An antibody Fv against a bacterial endonuclease, one swap at a time

On a helix of this target sits a tryptophan: broad, flat and greasy, yet close to two acidic residues on a neighbouring strand. A binder that settles here has to satisfy oil and charge almost side by side. The target is an endonuclease, an enzyme that cuts nucleic acid strands, from the Bacteroidota/Chlorobiota group, and the sequence shown may be one domain of it. The binder is an antibody Fv, with a heavy chain (VH) and a light chain (VL). The structures and binding changes described here are all a computational model's predictions, not observations.

Target: MFQVYALYSPRFDEIYIGYSTNAKKRLASHNNERNKSYTKRYRPWKIVFTEEFDTRSEAMRRERELKTAKGREYVWSKVKEMFG
Starting design: VH: DVQLQESGPSLVKPSQTLSLTCSVTGDSIRNYGWSWIRKFPGNRLEYMGYVSRVGFTFYNPSLKSRISITRDTSKNQYYLDLNSVTTEDTATYYCANLALDYWGQGTLVTVSA VL: DIVLTQSPATLSVTPGNSVSLSCRASQSIGDYLHWYQQKSHESPRLLIKFASTLESGIPSRFSGSGSGTDFTLSINSVETEDFGMYFCQQAISLLATFGGGTKLEIK

Structure prediction before any mutation:
């Protein structure tokens, strides 16, 4: 089971899109003080939504879709629903 | 180089609406979230709220019934409206980006009869 | 609400000496603590983010430390331009809150 997830950073008004087998564990990693990726500077992150897929390639395809201009608009609409 | 500048009246009467403008130069305001902060006499800072790049807002609960933050992306400006002011709203008002690493110079607003 | 308590309220120092300013949080905030300087008639200026990361353009005599509830801003060899107010700010919640400030003044 694979999860595509969208994160929101309330303090920076930023989104991040990724996939994993465990979105909650990935969220904890993104928020960790020892995080070395660019997501460190936008901590803390919150999950906006997750989507479930049976295969890795389905999740990767969906992640790429969400990273397009139209996909990002969809993610921002979900942020607005949750935080607006 | 992002720069912010507050503008608006320096004196407002009690019960009126305090209205301020933040003019932003150096980048488009649609790319970021934007905040208002105020500093009271005695140096206490209070975060007032923000508007997101997609237009939703978050307000300090202590102000929620009185505050409105809006923007006009065509003018590259965002605004504060604070309704029903009292003398306790006398403060220096700052605009800032949401991350609070770019600040305007601040504008003192006195609420007095 | 997360309360930040800064101490001392006022700190008098002779230029050239070193000082430490304290900020204590009412609950653990990890490393989500930023420090600001505000000089008379100026806006706040970000000095330190995430407890210990020096902001670009800030002199290296400034440093920050701590995690959880207890945080320290240190200024090594205070210069005359350093006098003014210092605020801590928690960045873990949507509602940013600030400490009451420490006034650094010439002795």
């Amino acid at each position: 089971m694979f999860q595509v997830y969208a994160l929101y950073s309330p303090r920076f008004d930023e989104i991040y899109i990724g996939y994993s087998t465990n979105a909650k564990k990935r969220l904890a990693s993104h928020n960790n003080e020892r995080n070395k990726s660019y997501t460190k500077r936008y901590r803390p992150w919150k999950i906006v939504f997750t989507e479930e897929f049976d295969t890795r390639s389905e999740a990767m395809r969906r992640e790429r879709e969400l990273k397009t201009a139209k996909g990002r608009e969809y993610v921002w609409s979900k942020v607005k629903e949750m935080f607006g | 180089d992002v720069q912010l500048q507050e503008s608006g009246p320096s004196l407002v009467k009690p019960s009126q609406t305090l209205s301020l403008t933040c003019s932003v130069t150096g980048d488009s305001i649609r790319n970021y979230g934007w905040s208002w902060i105020r500093k009271f006499p005695g140096n206490r800072l209070e975060y007032m709220g923000y508007v997101s790049r997609v237009g939703f807002t978050f307000y300090n609960p202590s102000l929620k019934s009185r505050i409105s933050i809006t923007r006009d992306t065509s003018k590259n400006q965002y605004y504060l409206d604070l309704n029903s002011v009292t003398t306790e709203d006398t403060a220096t008002y700052y605009c800032a980006n949401l991350a609070l690493d770019y600040w305007g110079q601040g504008t003192l607003v006195t609420v007095s009869a | 609400d997360i309360v930040l308590t800064q101490s001392p309220a006022t700190l008098s120092v002779t230029p050239g000496n070193s000082v430490s300013l304290s900020c204590r949080a009412s609950q653990s905030i990890g490393d989500y603590l930023h420090w600001y300087q505000q000089k008379s008639h100026e806006s706040p200026r970000l000095l330190i983010k995430f407890a210990s990361t020096l902001e670009s353009g800030i002199p290296s005599r400034f440093s920050g430390s701590g995690s959880g509830t207890d945080f320290t801003l240190s200024i090594n060899s205070v210069e005359t331009e350093d006098f003014g107010m210092y605020f801590c700010q928690q960045a873990i919640s949507l509602l940013a809150t600030f400490g009451g400030g420490t006034k650094l003044e010439i002795k």

Residues are numbered sequentially along each chain, not by an antibody scheme. The tryptophan is target W76, and the acids are target D13 and E14. In the starting model, VH R53 forms salt bridges with both acids, VH V54 touches W76, and VH F56 sits among target Y8, V79, K80, F83 and G84. VH L98 and A99 meet the target loop at R11 and F12, while VL D31 and Y32 reach E33, R43, P44 and N31. Each mutant below is compared with the reference, meaning the best design so far.

Problem: VH L98 lies against target R11, F12 and D13, and its backbone hydrogen-bonds to R11. VH A99 touches F12, and VL A91 only grazes R11 and P44. What happens with L to S at VH position 98, A to I at VH position 99 and A to D at VL position 91?

Solution: The mutant comes out far behind in the prediction, and the reference stays. The model finds no placement it trusts, so there are no new contacts to read. Serine offers less greasy surface than leucine, which may contribute, but the three swaps can't be separated.

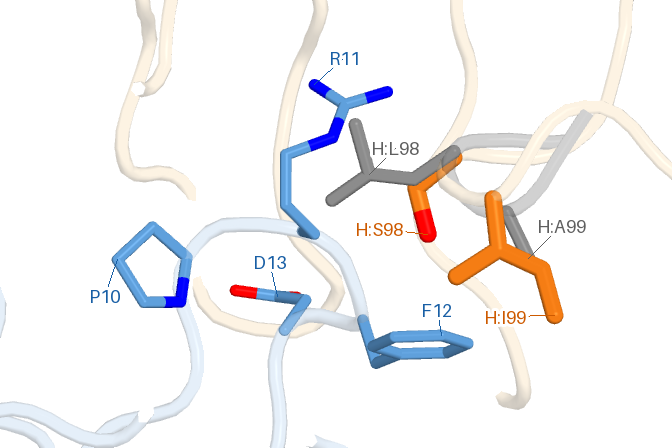
VH L98S and A99I laid onto the earlier pose near target P10, R11, F12 and D13, with old side chains gray, new ones orange and target residues blue. These views use one predicted model apiece and draw its polar contacts as dashes; the text counts only contacts that most of the models share.

Problem: VH V54 rests on W76, VH A99 on F12, and VH L100 comes only loosely near R11. VL D31 pairs with target R43 but sits close to the like-charged E33. How does the complex respond to V to Y at VH position 54, A to F at VH position 99, L to D at VH position 100 and D to R at VL position 31?

Solution: These swaps together are predicted to destabilize the complex strongly, so none is kept. Again the model gives no reliable placement. Arginine at VL position 31 would bring a positive charge towards R43, a plausible cost, though the blame can't be assigned.

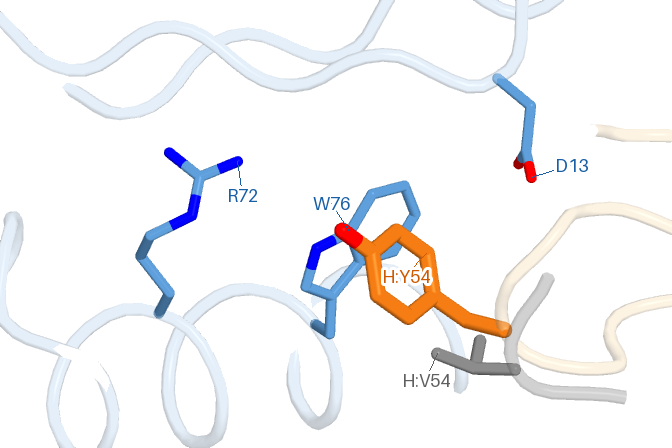
VH V54Y laid onto the earlier pose, with target D13, R72 and W76.

Problem: VH F56 is surrounded by target Y8, V79, K80, F83 and G84. Can this site take a larger aromatic, F to W at position 56?

Solution: The modelled interaction gets much weaker, and phenylalanine remains. No dependable pose emerges. Since this is the only swap, the result belongs to it, and the likely reason is size: tryptophan may be too bulky here.

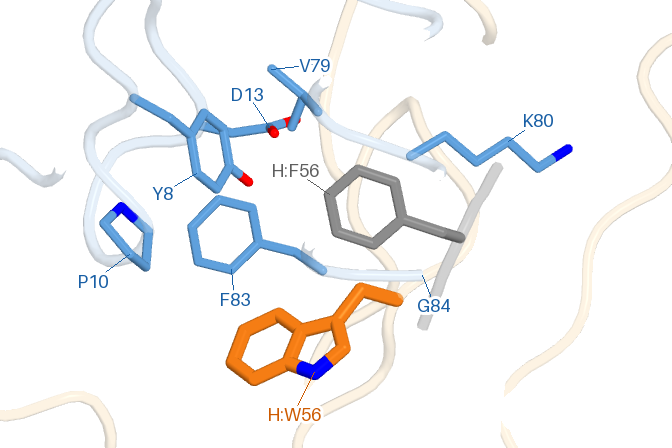
VH F56W beside target Y8, P10, D13, V79, K80, F83 and G84.

Problem: VL L94 touches target P10, and its backbone hydrogen-bonds to R11. What does the shorter L to V at position 94 do?

Solution: The mutant outperforms the reference in silico, and V94 is carried forward. Valine still touches P10, but its backbone bond to R11 is gone, as is the contact between VH L98 and R11. In exchange, VH Y50 hydrogen-bonds to Y8 and VH S52 to D13. The smaller side chain may let the chains settle slightly differently.

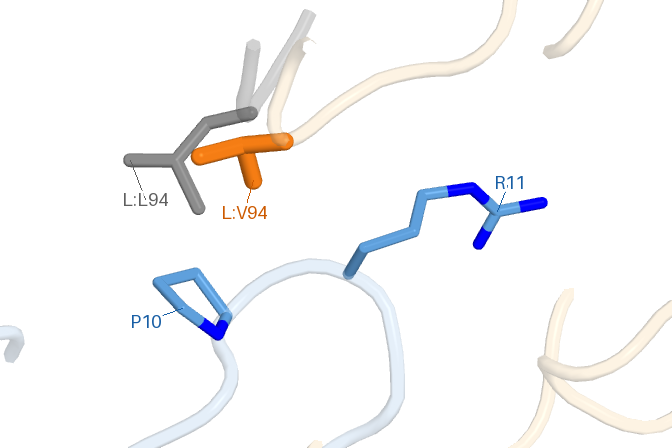
VL L94V beside target P10 and R11.

Problem: Four swaps arrive together: F to Y at VH position 56, F to D at VH position 58, Y to F at VL position 32 and A to P at VL position 96. VH F56 keeps its greasy surroundings, and VH F58 touches F83. VL Y32 hydrogen-bonds to the backbone of N31 and lies against R43 and P44, while VL A96 is only loosely near R11. Does the set help?

Solution: It underperforms by a wide margin in silico, and the reference is unchanged. No credible pose is available. Aspartate would set a charge against greasy F83, which probably doesn't help, but no single swap is isolated.

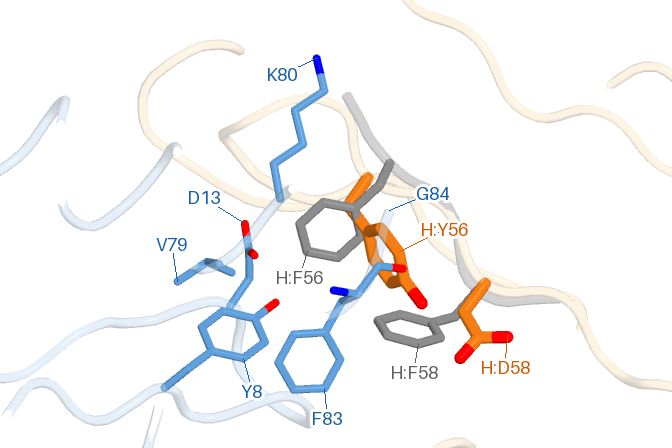
VH F56Y and F58D laid onto the earlier pose, with target Y8, D13, V79, K80, F83 and G84.

Problem: VH R53 forms salt bridges with D13 and E14, hydrogen-bonds to D13 through both side chain and backbone, and lies against W76. Would an aromatic, R to Y at position 53, suit the tryptophan better?

Solution: This mutant falls far behind in the prediction, and R53 stays. Tyrosine keeps the backbone bond to D13 and the contact with W76, and adds a hydrogen bond to W76. Both salt bridges vanish, and VH F58 loses F83. The likely reason is charge: neutral tyrosine can't answer two acids.

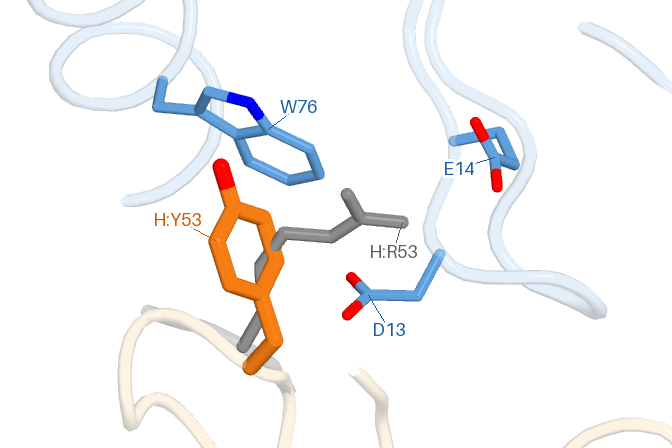
VH R53Y beside target D13, E14 and W76.

Problem: Now V to M at VH position 54, L to N at VH position 98 and A to P at VL position 96 are combined. V54 touches W76, L98 rests on F12 and D13 with a backbone bond to R11, and A96 only grazes R11. What do the three do together?

Solution: The trio comes out ahead in the prediction, and all three swaps join the reference. M54 still covers W76, and P96 now lies against R11. N98 keeps the backbone bond to R11 and adds a side-chain bond to the backbone of P10, something leucine, being nonpolar, couldn't do. VH Y47 also gains a hydrogen bond to R11. The contributions remain unseparated.

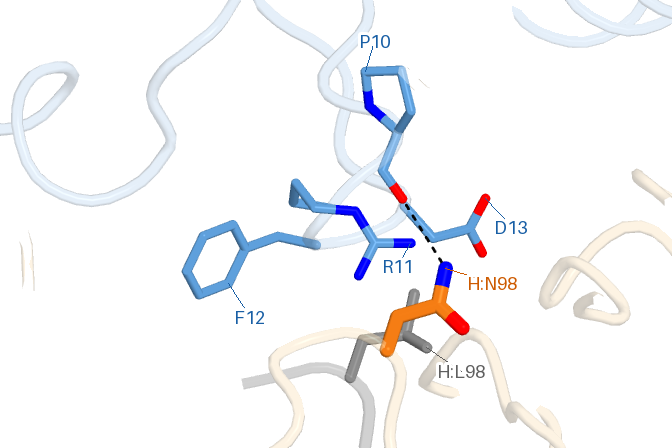
VH L98N beside target P10, R11, F12 and D13.

Problem: VH G33 has no side chain and only brushes D13. What does one added methyl group do, G to A at position 33?

Solution: It is predicted to stabilize the complex, and A33 is kept. Alanine now rests against D13, and the backbone of VL V94 regains its bond to R11. VH R53 and VL F50 each give up one contact, with D13 and R41 respectively. A little extra surface beside D13 is the likely benefit.

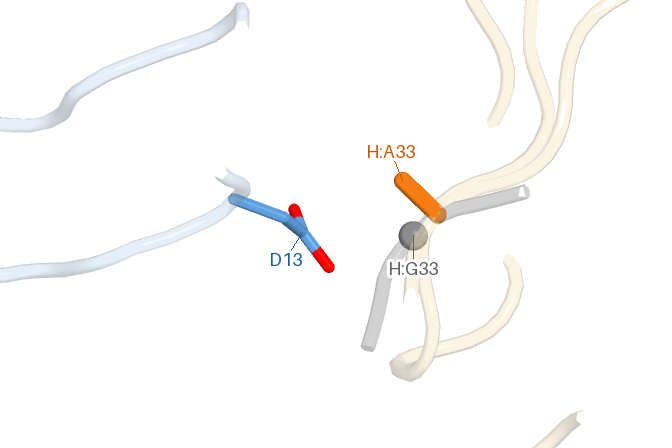
VH G33A beside target D13.

Problem: VH Y32 makes no steady contact with the target. Is it therefore free to change, Y to D at position 32?

Solution: The modelled interaction gets much weaker, and Y32 remains. D32 touches nothing on the target either, but contacts shift elsewhere: VH Y47 loses R11, and VH F56 loses Y8 and W76 while regaining G84. These shifts don't fully explain so large a drop.

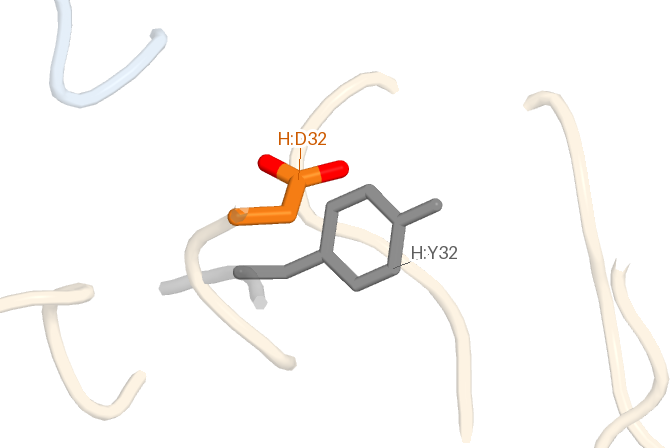
VH Y32D, with no target residue close enough to be drawn.

Problem: VH F58 lies against target F83. Does a smaller greasy residue suffice, F to V at position 58?

Solution: On its own, this swap comes out behind in the prediction, though not drastically, and F58 stays. Valine makes no steady contact in this pose, and Y47 and F56 lose the same partners as in the previous mutant. The likely reason is size, since valine has less surface to offer F83.

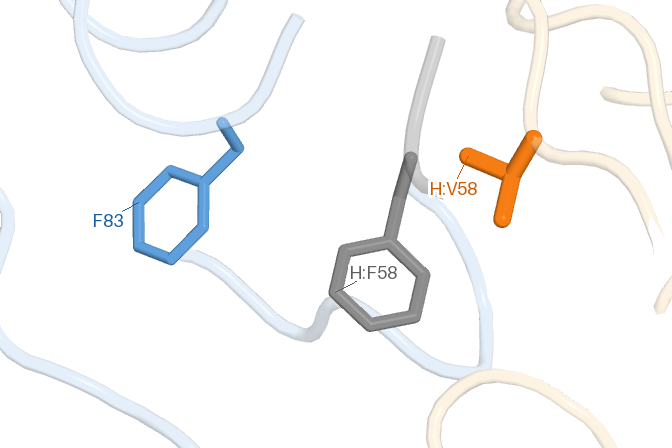
VH F58V beside target F83.

Problem: Consider F to L at VH position 56, D to G at VL position 31 and Y to I at VL position 32. F56 now reaches Y8, W76, V79, K80 and F83. D31 pairs with R43 despite its closeness to E33, and Y32 bonds to the backbone of N31 while touching R43 and P44. Can simpler side chains do these jobs?

Solution: The set is predicted to destabilize the complex severely, and nothing is carried over. L56 retains only V79 and K80, I32 only P44, and G31 merely skims E33. The salt bridge and the bond to N31 are both lost. Losing charge, polarity and aromatic surface at once probably matters, in unknown proportions.

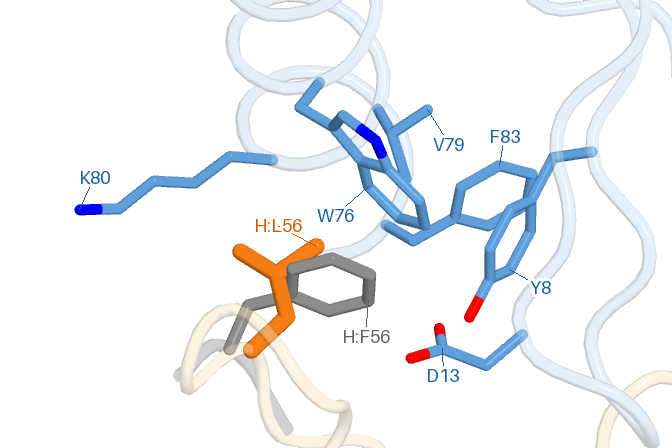
VH F56L beside target Y8, D13, W76, V79, K80 and F83.

Problem: VL L95 has no steady contact with the target. What follows from a change of shape alone, L to I at position 95?

Solution: The mutant underperforms the reference in silico, so L95 stays. I95 touches nothing on the target, but VH Y47 loses R11, VH S52 loses D13 and VH F56 loses Y8, while VH F58 gains V79 and G84. The contacts don't show how the swap causes this.

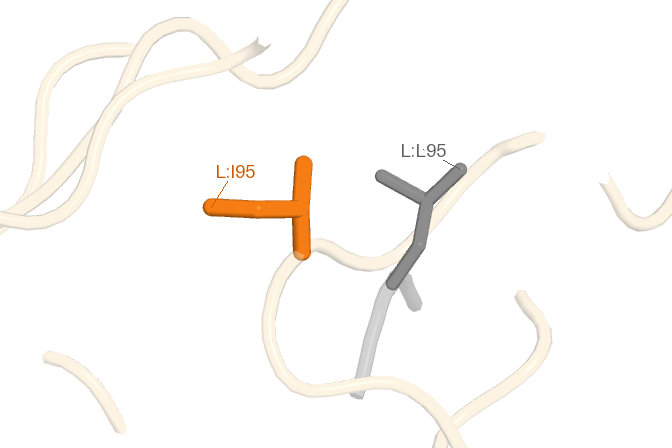
VL L95I, with no target residue close enough to be drawn.

Problem: Two of those swaps return in company: F to V at VH position 58 and L to I at VL position 95, alongside R to K at VH position 53 and I to K at VL position 92. R53 holds D13 and E14, F58 touches F83, I92 only grazes P44, and L95 touches nothing. Does the combination behave differently?

Solution: It does: the mutant comes out ahead, and all four swaps enter the reference. K53 keeps its hydrogen bonds to D13 and the salt bridge with E14, and rests on D13 and W76. V58 reaches F83 this time, and the backbone of K92 bonds to K46. Lysine keeps the positive charge the acids call for, but the gain belongs to the group.

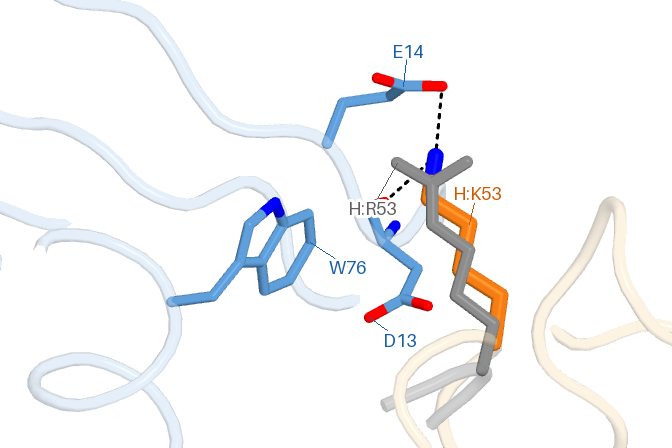
VH R53K beside target D13, E14 and W76.

Problem: How much depends on that lysine? The next mutant puts arginine back, K to R at VH position 53, with the other three swaps in place.

Solution: The complex is predicted to be far weaker, and K53 stays. R53 recovers salt bridges with both acids, yet VH F56 loses W76 and VH V58 loses F83. Arginine is larger and may disturb its neighbours, but its own contacts look good and don't explain the size of the drop.

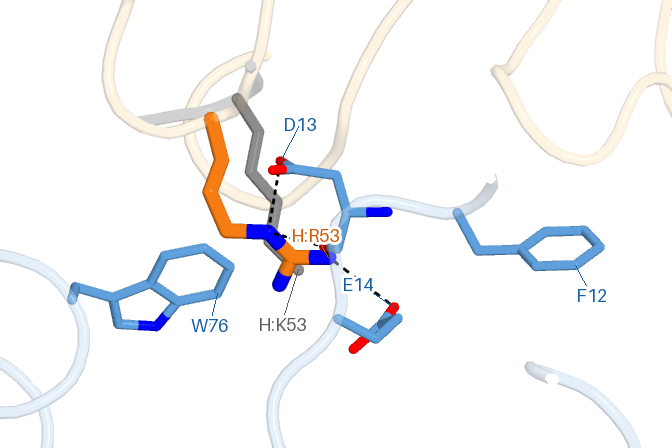
VH K53R beside target F12, D13, E14 and W76.

Problem: Four more swaps come together: F to P at VH position 56, T to L at VH position 57, F to L at VL position 50 and V to N at VL position 94. F56 covers Y8, W76, V79, K80 and G84, and T57 skims F83 and G84. F50 lies against R43, while V94 touches P10 and F83 and has a backbone bond to R11. What becomes of the interface?

Solution: The mutant ends far behind in the prediction, and the reference holds. P56 keeps only K80, L57 gains nothing, and L50 only brushes R43. N94 finds K46 but gives up P10 and R11. Losing the broad aromatic at position 56 is a likely contributor, though not an isolated one.

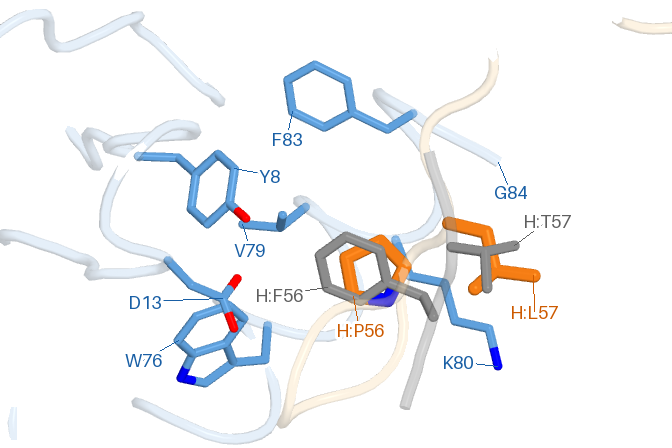
VH F56P and T57L beside target Y8, D13, W76, V79, K80, F83 and G84.

The overall best is therefore the reference that holds K53. It carries A33, K53, M54, V58 and N98 in VH, and K92, V94, I95 and P96 in VL, and it is predicted to bind far better than the starting design.

Final design: VH: DVQLQESGPSLVKPSQTLSLTCSVTGDSIRNYAWSWIRKFPGNRLEYMGYVSKMGFTVYNPSLKSRISITRDTSKNQYYLDLNSVTTEDTATYYCANNALDYWGQGTLVTVSA VL: DIVLTQSPATLSVTPGNSVSLSCRASQSIGDYLHWYQQKSHESPRLLIKFASTLESGIPSRFSGSGSGTDFTLSINSVETEDFGMYFCQQAKSVIPTFGGGTKLEIK

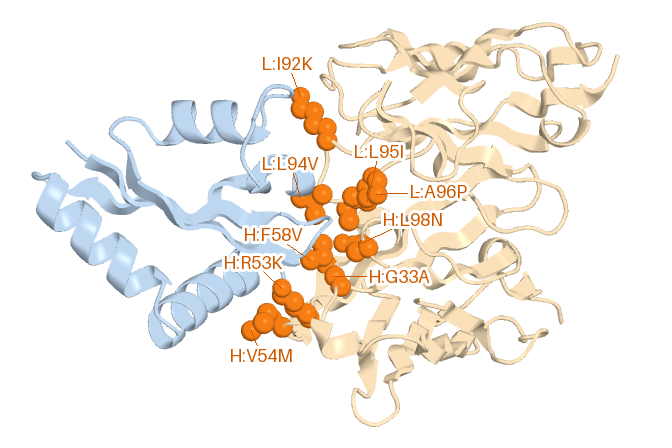
The whole final complex, with the target pale blue, the binder pale orange and the side chains that differ from the start shown as orange spheres.

What does this target want from a binder? The predictions favor phenylalanine at VH position 56, spread over Y8, W76, V79, K80 and G84. Tryptophan fails there alone, and tyrosine, leucine and proline fail in groups. They favor a positive charge at VH position 53, facing D13 and E14. Tyrosine loses heavily, and lysine beats arginine once V58, K92 and I95 are present.

Around these anchors, small or slim side chains do well: alanine at VH position 33 beside D13, and valine at VL position 94 near P10. Methionine over W76 at VH position 54, asparagine at VH position 98 and proline at VL position 96 by R11 are favored only as a group. At VH position 58, valine loses alone but belongs to a winning set, so its value depends on its companions; the same is true of isoleucine at VL position 95. On the light chain, keeping D31 for R43 and Y32 for N31 looks prudent, though their replacements were never tested alone.

The predictions advise against bulkier aromatics at VH position 56 and against losing the positive charge at VH position 53. They also warn against assuming that a residue without target contacts is free to change, as VH Y32 shows.